# Reshaping an antibody against a DGC domain protein

The target was a DGC domain protein from Methanobrevibacter, and the sequence used may be just one domain of it. The site was a mostly helical patch rich in acidic residues, and the binder was an antibody Fv. Every structure and change in binding described here was predicted by computation rather than measured.

Target sequence: MVDRIALAPCNGMSPNGLVSRVAVGDCRNENDNAISICMGSTSADIEGKNDEMLKKYPIVAVNGCPNGCVNKILANKGIDVAGTVAVNEILEGFDVSARDPFRLDSEAEECVKIIKDELTKTINKIS

Starting binder: VH: EVQLVQSGAEVKKPGESLKISCKGSGYTDTRDSDGWVRQMPGKGLEWMGYIFPDFNIIRYSEKFKVQVTISADKSISTAYLQWSSLKASDTAMYYCARGLAELPLLTILAVWGQGTLVTVSS VL: DIVMTQTPLSLSVTPGQPASISCRSSQSFLDSKSLRRLHWYLQKPGQSPQLLIYETSNRFSGVPDRFSGSGSGTDFTLKISRVEAEDVGVYYCMQTLQRPYTFGQGTKVEIK

This is the structural model for those sequences.
Amino acid sequence: MVDRIALAPCNGMSPNGLVSRVAVGDCRNENDNAISICMGSTSADIEGKNDEMLKKYPIVAVNGCPNGCVNKILANKGIDVAGTVAVNEILEGFDVSARDPFRLDSEAEECVKIIKDELTKTINKIS
Amino acid sequence: EVQLVQSGAEVKKPGESLKISCKGSGYTDTRDSDGWVRQMPGKGLEWMGYIFPDFNIIRYSEKFKVQVTISADKSISTAYLQWSSLKASDTAMYYCARGLAELPLLTILAVWGQGTLVTVSS
Amino acid sequence: DIVMTQTPLSLSVTPGQPASISCRSSQSFLDSKSLRRLHWYLQKPGQSPQLLIYETSNRFSGVPDRFSGSGSGTDFTLKISRVEAEDVGVYYCMQTLQRPYTFGQGTKVEIK
């Protein structure tokens, strides 16, 4: 039984990067046991000051594209993930898309709802 | 096992309203969606649209957007197709269809209802 | 709208002989990921359509291995290596590359 689950969203400037960050934010705000990780600060921590804290929580990587940057950053630090959510693959299954990297239009809000639901399922599965 | 059971055949007159149903069994996934496909007598298949009830995402083929309404009641796993004013040209077989969670795309129509024949004549 | 054009529209086959159905798209499937958006269905007489091939080449569960799909770009093919009596019906290709999703006109396969 785990106390907290960390959600690590994509920091990329793609529309799916934005969707991942908003969905993680919404999921964190709605779930008492969810926290979020800043992948920018994680990457910048080359001395590993926060690596032991990051190893204490199951981590769900939330990638915006197939490159899987969140997973790669964590793997370079020797940190395993408990789950991975591929925003692009999930949205393709529903045939909805986000097109604007800076603003959420109504279809992008649909995308956020779908990804938030997937994150909730993943959190419940790990818990 | 997923099954889709559609409401029975209908005989209607032009101008009447109609709502047909498609009830799913054996599943309760938030990714459940129902597509609707028309087959006019002696003709091929036409995609009409789909609904993802848990997200209230509804998409129509533009051809059908003003002619029908797609809806669902997720508490009873039932999707609906309805007309406010039927035309004789609406005479057709109407299928609902659904993707399976194990398939990579939910728009792959793996499970089909038995069809509902709608006949509209003066 | 993407138009899917099937040839032939009708095919009469001696049992045990091969059959081949072509489906041509008005718009090119530009990459390997787009091939996930082409599917084949069979509607046997008096029945609902059934999924046969998904994502260009994957047989759906329970579909005999005499059925195969292939293609790229604008040209897709469904092959039946040895036609059996149970294979009669109308075959449809379907694109889900972009909305509205569209079917081909259908190819009626009959036993000679």

The site comprised helical residues E92, G93, F94, E107, E110, K113, I114, D117, E118 and K121, plus loop residues D95 and V96. Target residues carry no prefix, while H: and L: mark the binder's heavy and light chains, each numbered sequentially. A script chose the replacements, and each mutant was compared with the parent sequence, meaning the best design up to that point.

## 1. L:L38->F

L:L38, in CDR-L1, had no lasting contact with the target. With L:L38->F, predicted binding held steady, and the parent sequence was retained. The phenylalanine made no lasting contact either, which probably explains why its extra bulk mattered so little.

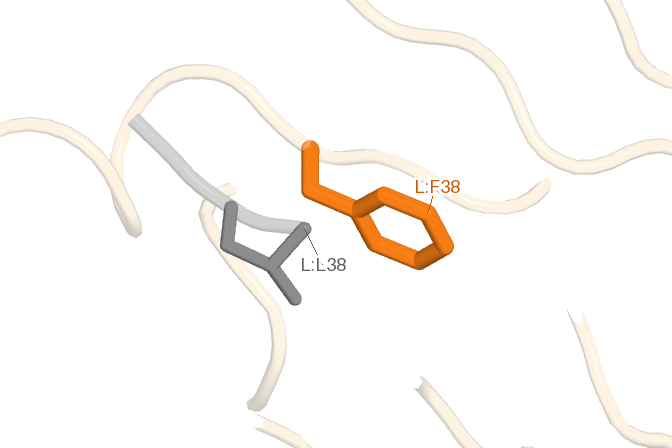
L:L38->F, with the old side chain gray and the new one orange; target residues are blue in close-ups, but none is near enough here. Throughout, dashed lines are the polar contacts of just the one model drawn; some don't hold up in repeat predictions, and the text doesn't count them.

## 2. L:R36->Y

The binder was altered by L:R36->Y, at a CDR-L1 arginine that formed a salt bridge with E92. Its predicted grip loosened, and the mutant was dropped. The complex could not be modelled reliably, but losing a positive charge beside E92 is a plausible cause.

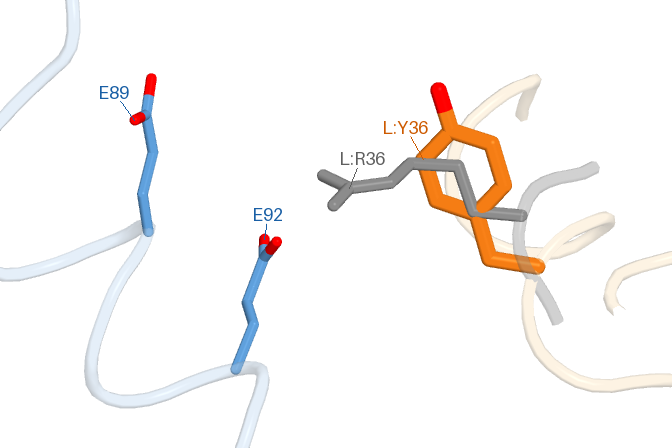
L:R36->Y beside target residues E89 and E92.

## 3. L:K33->H

L:K33, also in CDR-L1, only grazed N88 and E92. L:K33->H was predicted to bind more tightly than the parent sequence and was carried forward.

The histidine lay against E92 and hydrogen-bonded to it. A compact polar ring may have settled against this glutamate more readily than a long, flexible lysine did, despite the lysine's complementary charge.

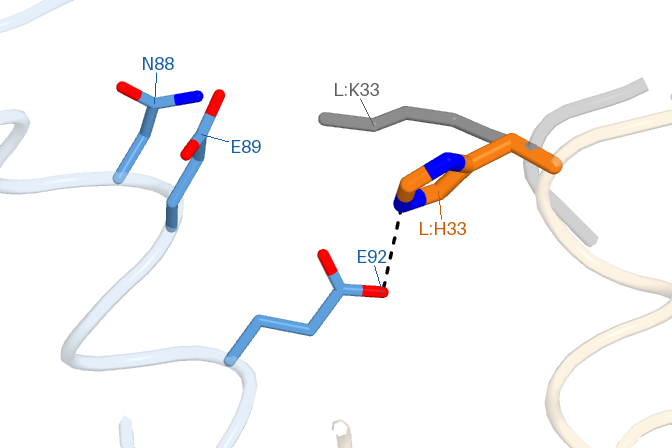
L:K33->H with target residues N88, E89 and E92.

## 4. H:R31->F

In CDR-H1, H:R31 rested on F94 and paired with E118, although it also sat near the like charge of K121. H:R31->F gave a far worse predicted binder and was discarded.

The phenylalanine kept no stable contact with the target. A rigid, nonpolar ring probably fitted poorly at this charged edge of the site.

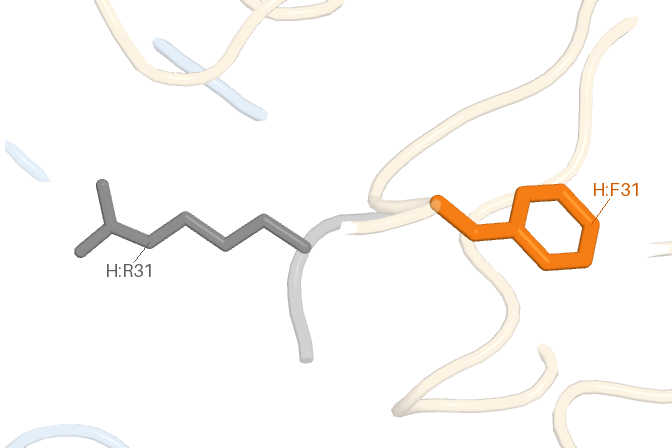
H:R31->F, with the old binder overlaid on the new pose and no target residue near enough to draw.

## 5. L:R99->N

L:R99, in CDR-L3, hydrogen-bonded to the backbone of D95 and formed salt bridges with D95 and E107. Following L:R99->N, the Fv was predicted to bind far more weakly, so the arginine stayed.

No dependable pose emerged. Asparagine is short and neutral, and presumably could not stand in for a side chain that engaged both acids.

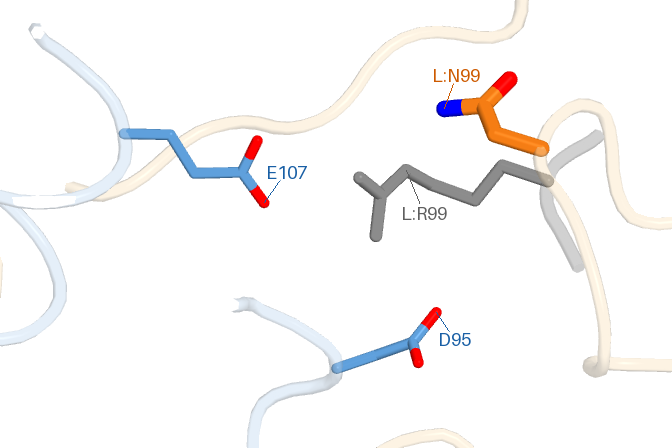
L:R99->N with target residues D95 and E107.

## 6. H:F52->S + H:L105->I

H:F52 in CDR-H2 packed against F94, and H:L105 in CDR-H3 against E92. With H:F52->S + H:L105->I, predicted binding deteriorated sharply, and neither replacement was kept.

The binder's placement became uncertain. Serine may have deprived F94 of an aromatic partner, and isoleucine branches closer to the backbone than leucine, but the two effects could not be separated.

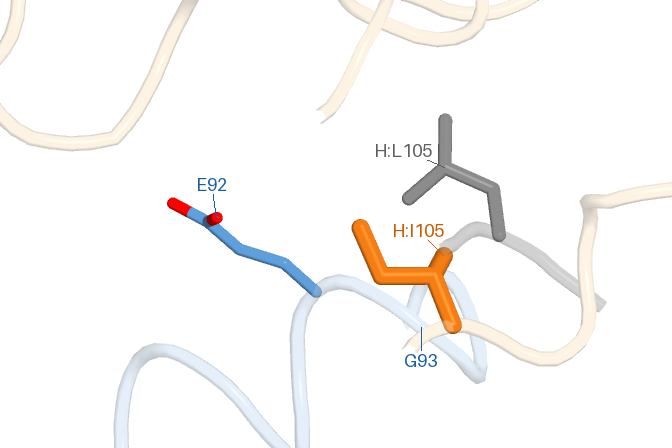
H:L105->I near target residues E92 and G93.

## 7. H:R31->K

H:R31->K altered the arginine that touched F94 and bridged to E118. The modelled grip loosened, and the parent sequence stood.

Lysine preserved both interactions, so the local contacts do not explain the decline. Elsewhere, H:R59 lost a salt bridge with E107, which may reflect a small shift across the interface.

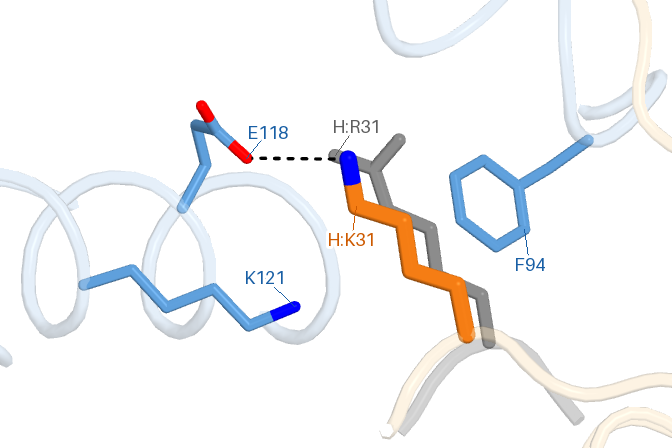
H:R31->K among target residues F94, E118 and K121.

## 8. H:L105->I + L:Y101->R

H:L105 leaned on E92, while L:Y101 in CDR-L3 hydrogen-bonded to D95. H:L105->I + L:Y101->R was flagged as far looser in the prediction and was set aside.

There was no trustworthy pose to inspect. Arginine might seem a natural partner for D95, but it cannot reproduce tyrosine's shape. H:L105->I also appeared in mutant 6, which makes it a suspect, although it was never tried alone.

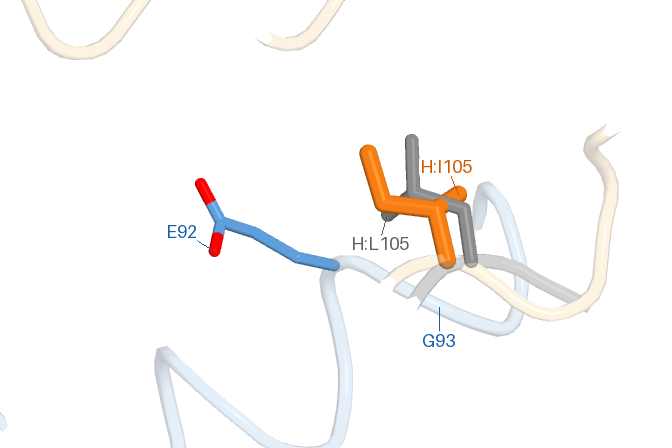
H:L105->I in this pairing, with target residues E92 and G93.

## 9. H:D29->S + L:R37->N

H:D29 in CDR-H1 formed a salt bridge with K121, and L:R37 in CDR-L1 did so with E92 and D95. H:D29->S + L:R37->N made a much worse predicted binder and was not adopted.

The model did not settle on a binding arrangement. Both replacements removed a charge that complemented the target, so either or both could have been responsible.

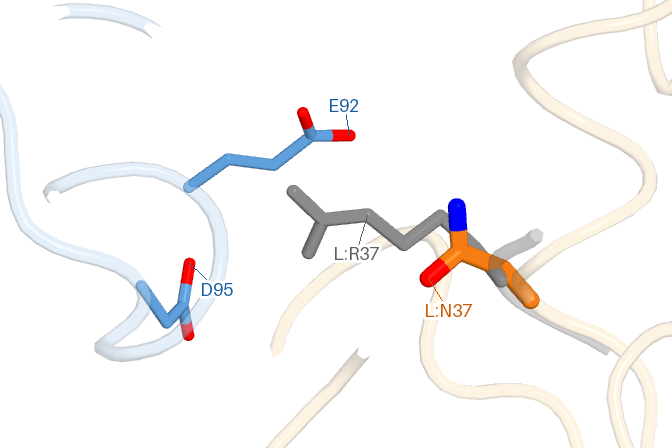
L:R37->N with target residues E92 and D95.

## 10. H:R59->P

H:R59, in CDR-H2, bridged to E107 and E110. Following H:R59->P, computed binding was much weaker, and the parent sequence was unchanged.

The new contacts could not be read with confidence. Proline offers the glutamates no charge, and its ring constrains the backbone, so it may also have distorted this part of the CDR.

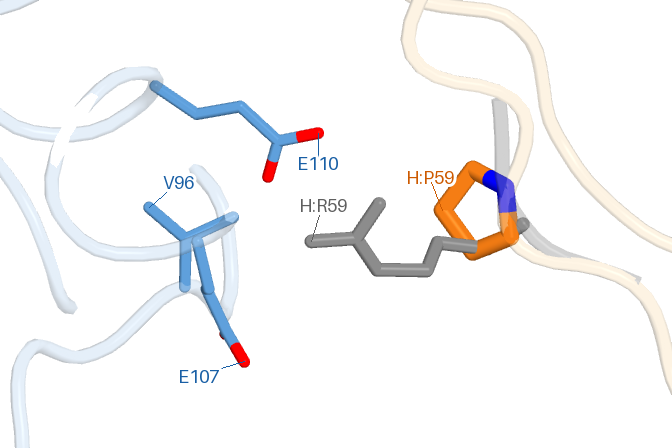
H:R59->P overlaid on the parent's pose, with target residues V96, E107 and E110.

## 11. H:F55->V + L:R37->Y

H:F55, in CDR-H2, nestled among F94, K113, I114 and D117, while L:R37 paired with E92 and D95. With H:F55->V + L:R37->Y, predicted binding deteriorated steeply, and both were abandoned.

No reliable complex resulted. Valine probably could not cover the ring's footprint, and tyrosine lacks the charge for salt bridges, but each one's share of the loss is unknown.

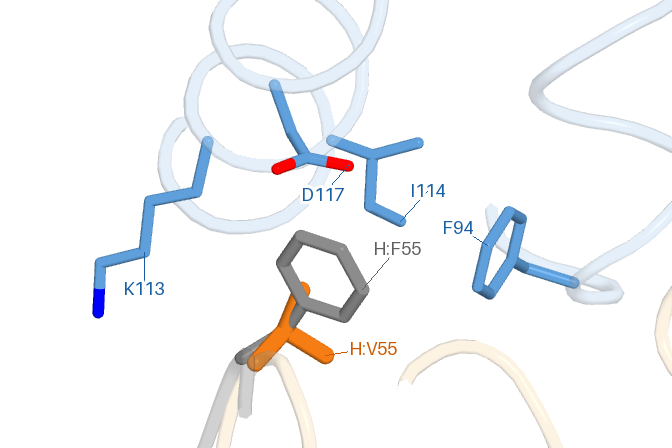
H:F55->V overlaid on the parent's pose, with target residues F94, K113, I114 and D117.

## 12. H:Y50->F + H:L106->R

H:Y50 in CDR-H2 brushed F94 and D95. H:L106 in CDR-H3 lay against G93 and F94, with a backbone-to-backbone hydrogen bond to G93. The binder was altered by H:Y50->F + H:L106->R, and its predicted grip tightened. Both joined the parent sequence.

H:F50 only skimmed F94, and H:R106 kept the backbone bond and the F94 packing. Elsewhere, H:R31 gained a salt bridge with D117, and H:I57 reached V96. Extra positive charge may have suited the acidic site, or losing the hydroxyl may have eased the fit, but neither replacement was isolated.

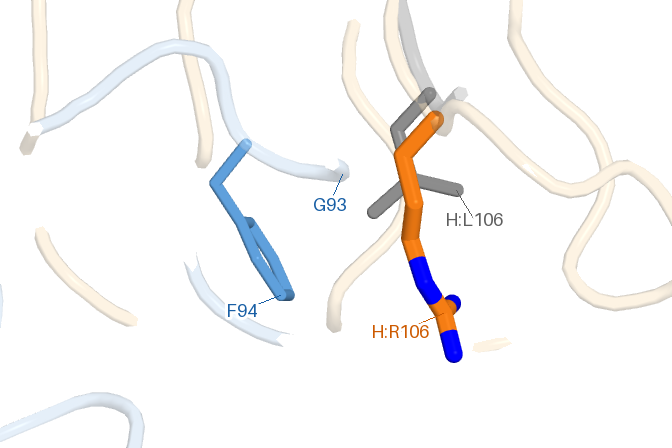
H:L106->R beside target residues G93 and F94.

## 13. H:I57->V + L:R99->N

H:I57, in CDR-H2, touched V96, E110 and I114, while L:R99 held D95 by both backbone and side chain. H:I57->V + L:R99->N was predicted to be far looser than the parent sequence and was rejected.

Its pose was unresolved. L:R99->N alone had been very costly in mutant 5 and could account for this result, leaving the effect of the smaller valine unknown.

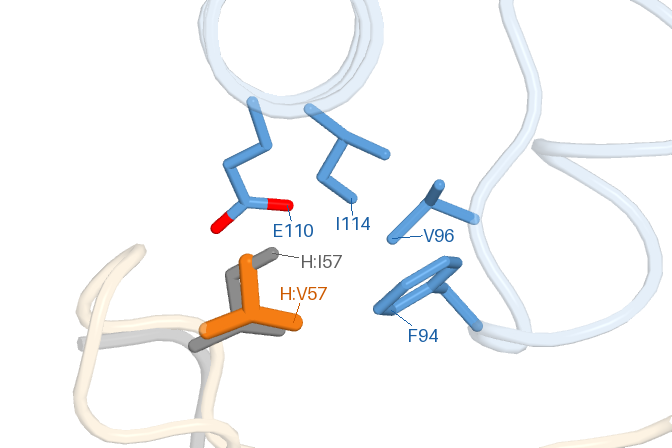
H:I57->V with target residues F94, V96, E110 and I114.

## 14. H:R31->S

By now H:R31 packed against F94 and K121 and bridged to D117 and E118. H:R31->S brought essentially no change in predicted binding, so the arginine remained.

Serine kept only the F94 contact. Relief from repulsion by K121 may have offset the lost salt bridges. Since lysine and phenylalanine had both fared worse than arginine, albeit in an earlier parent sequence, fit seemed to matter more here than charge alone.

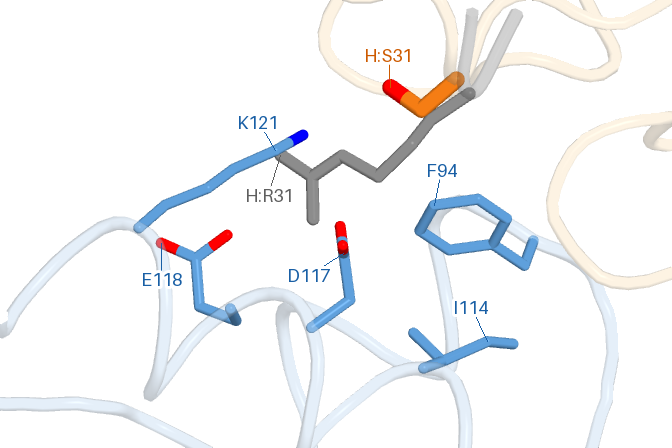
H:R31->S with target residues F94, I114, D117, E118 and K121.

## 15. H:D54->H

H:D54, in CDR-H2, made no consistent contact with the target. Following H:D54->H, the Fv was predicted to bind more strongly and became the parent sequence.

The histidine only just reached D117. Meanwhile, L:Y101 gained packing against D95, and H:I57 lost its contact with V96. With so little direct contact, the benefit may have come from removing a negative charge near an acidic surface.

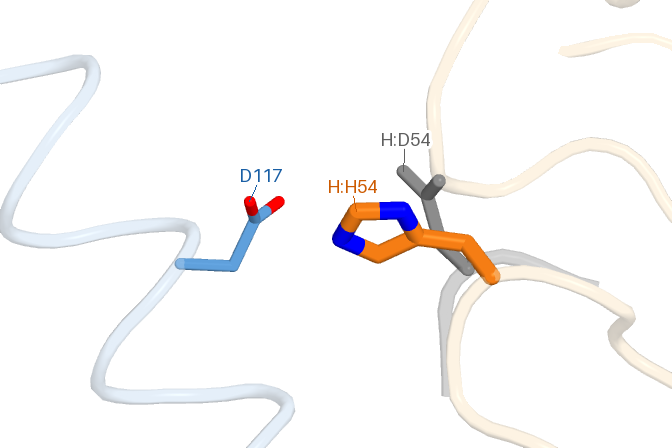
H:D54->H near target residue D117.

## 16. H:R59->K

H:R59 still paired with E107 and E110. With H:R59->K, predicted binding held steady, and the parent sequence was kept.

Lysine retained the E110 bridge while L:R99 picked up E107, and H:R31 lost its packing against F94. Unlike proline, lysine preserved both the charge and an ordinary backbone, which probably made it tolerable.

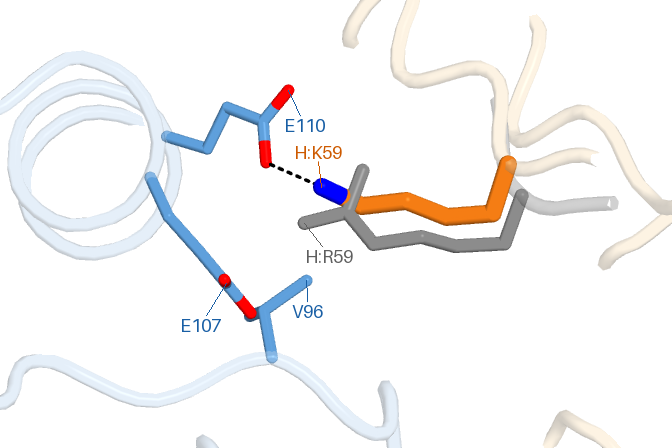
H:R59->K with target residues V96, E107 and E110.

## What this target wants from a binder

The best design was mutant 15, carrying L:K33->H + H:Y50->F + H:L106->R + H:D54->H. Its predicted binding was far better than the starting binder's, and its interface was modelled with confidence.

Final binder: VH: EVQLVQSGAEVKKPGESLKISCKGSGYTDTRDSDGWVRQMPGKGLEWMGFIFPHFNIIRYSEKFKVQVTISADKSISTAYLQWSSLKASDTAMYYCARGLAELPLRTILAVWGQGTLVTVSS VL: DIVMTQTPLSLSVTPGQPASISCRSSQSFLDSHSLRRLHWYLQKPGQSPQLLIYETSNRFSGVPDRFSGSGSGTDFTLKISRVEAEDVGVYYCMQTLQRPYTFGQGTKVEIK

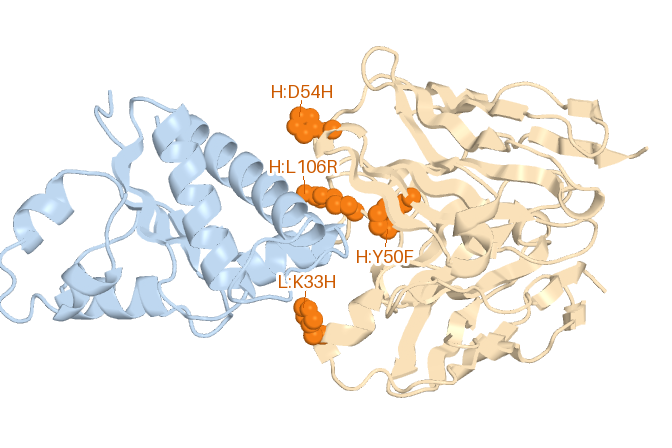
The final complex, with the target pale blue, the binder pale orange and side chains that differ from the start as orange spheres.

The predictions favored a nonpolar center ringed by complementary charges. At the center, aromatic H:F52 and H:F55 covered F94, with H:I57 against nearby I114. In CDR-H3, H:L105 rested on E92, and H:R106 held G93 through its backbone.

Around them, the predictions favored long, positive side chains facing the acids: L:R37 at E92, L:R99 at D95, and arginine or lysine at H:59 for E110. Arginine was also preferred to tyrosine at L:36, although its salt bridge was absent from the final interface. Polar rings suited L:H33 and L:Y101, which hydrogen-bonded to E92 and D95 respectively, while H:D29 and H:T30 met K121. Support for several of these positions came only from contacts or paired replacements.

The models argued against an acid at H:54, phenylalanine or lysine at H:31, proline at H:59 and a short, neutral residue at L:99. More tentatively, they discouraged shrinking the central aromatics or removing the charge at L:37.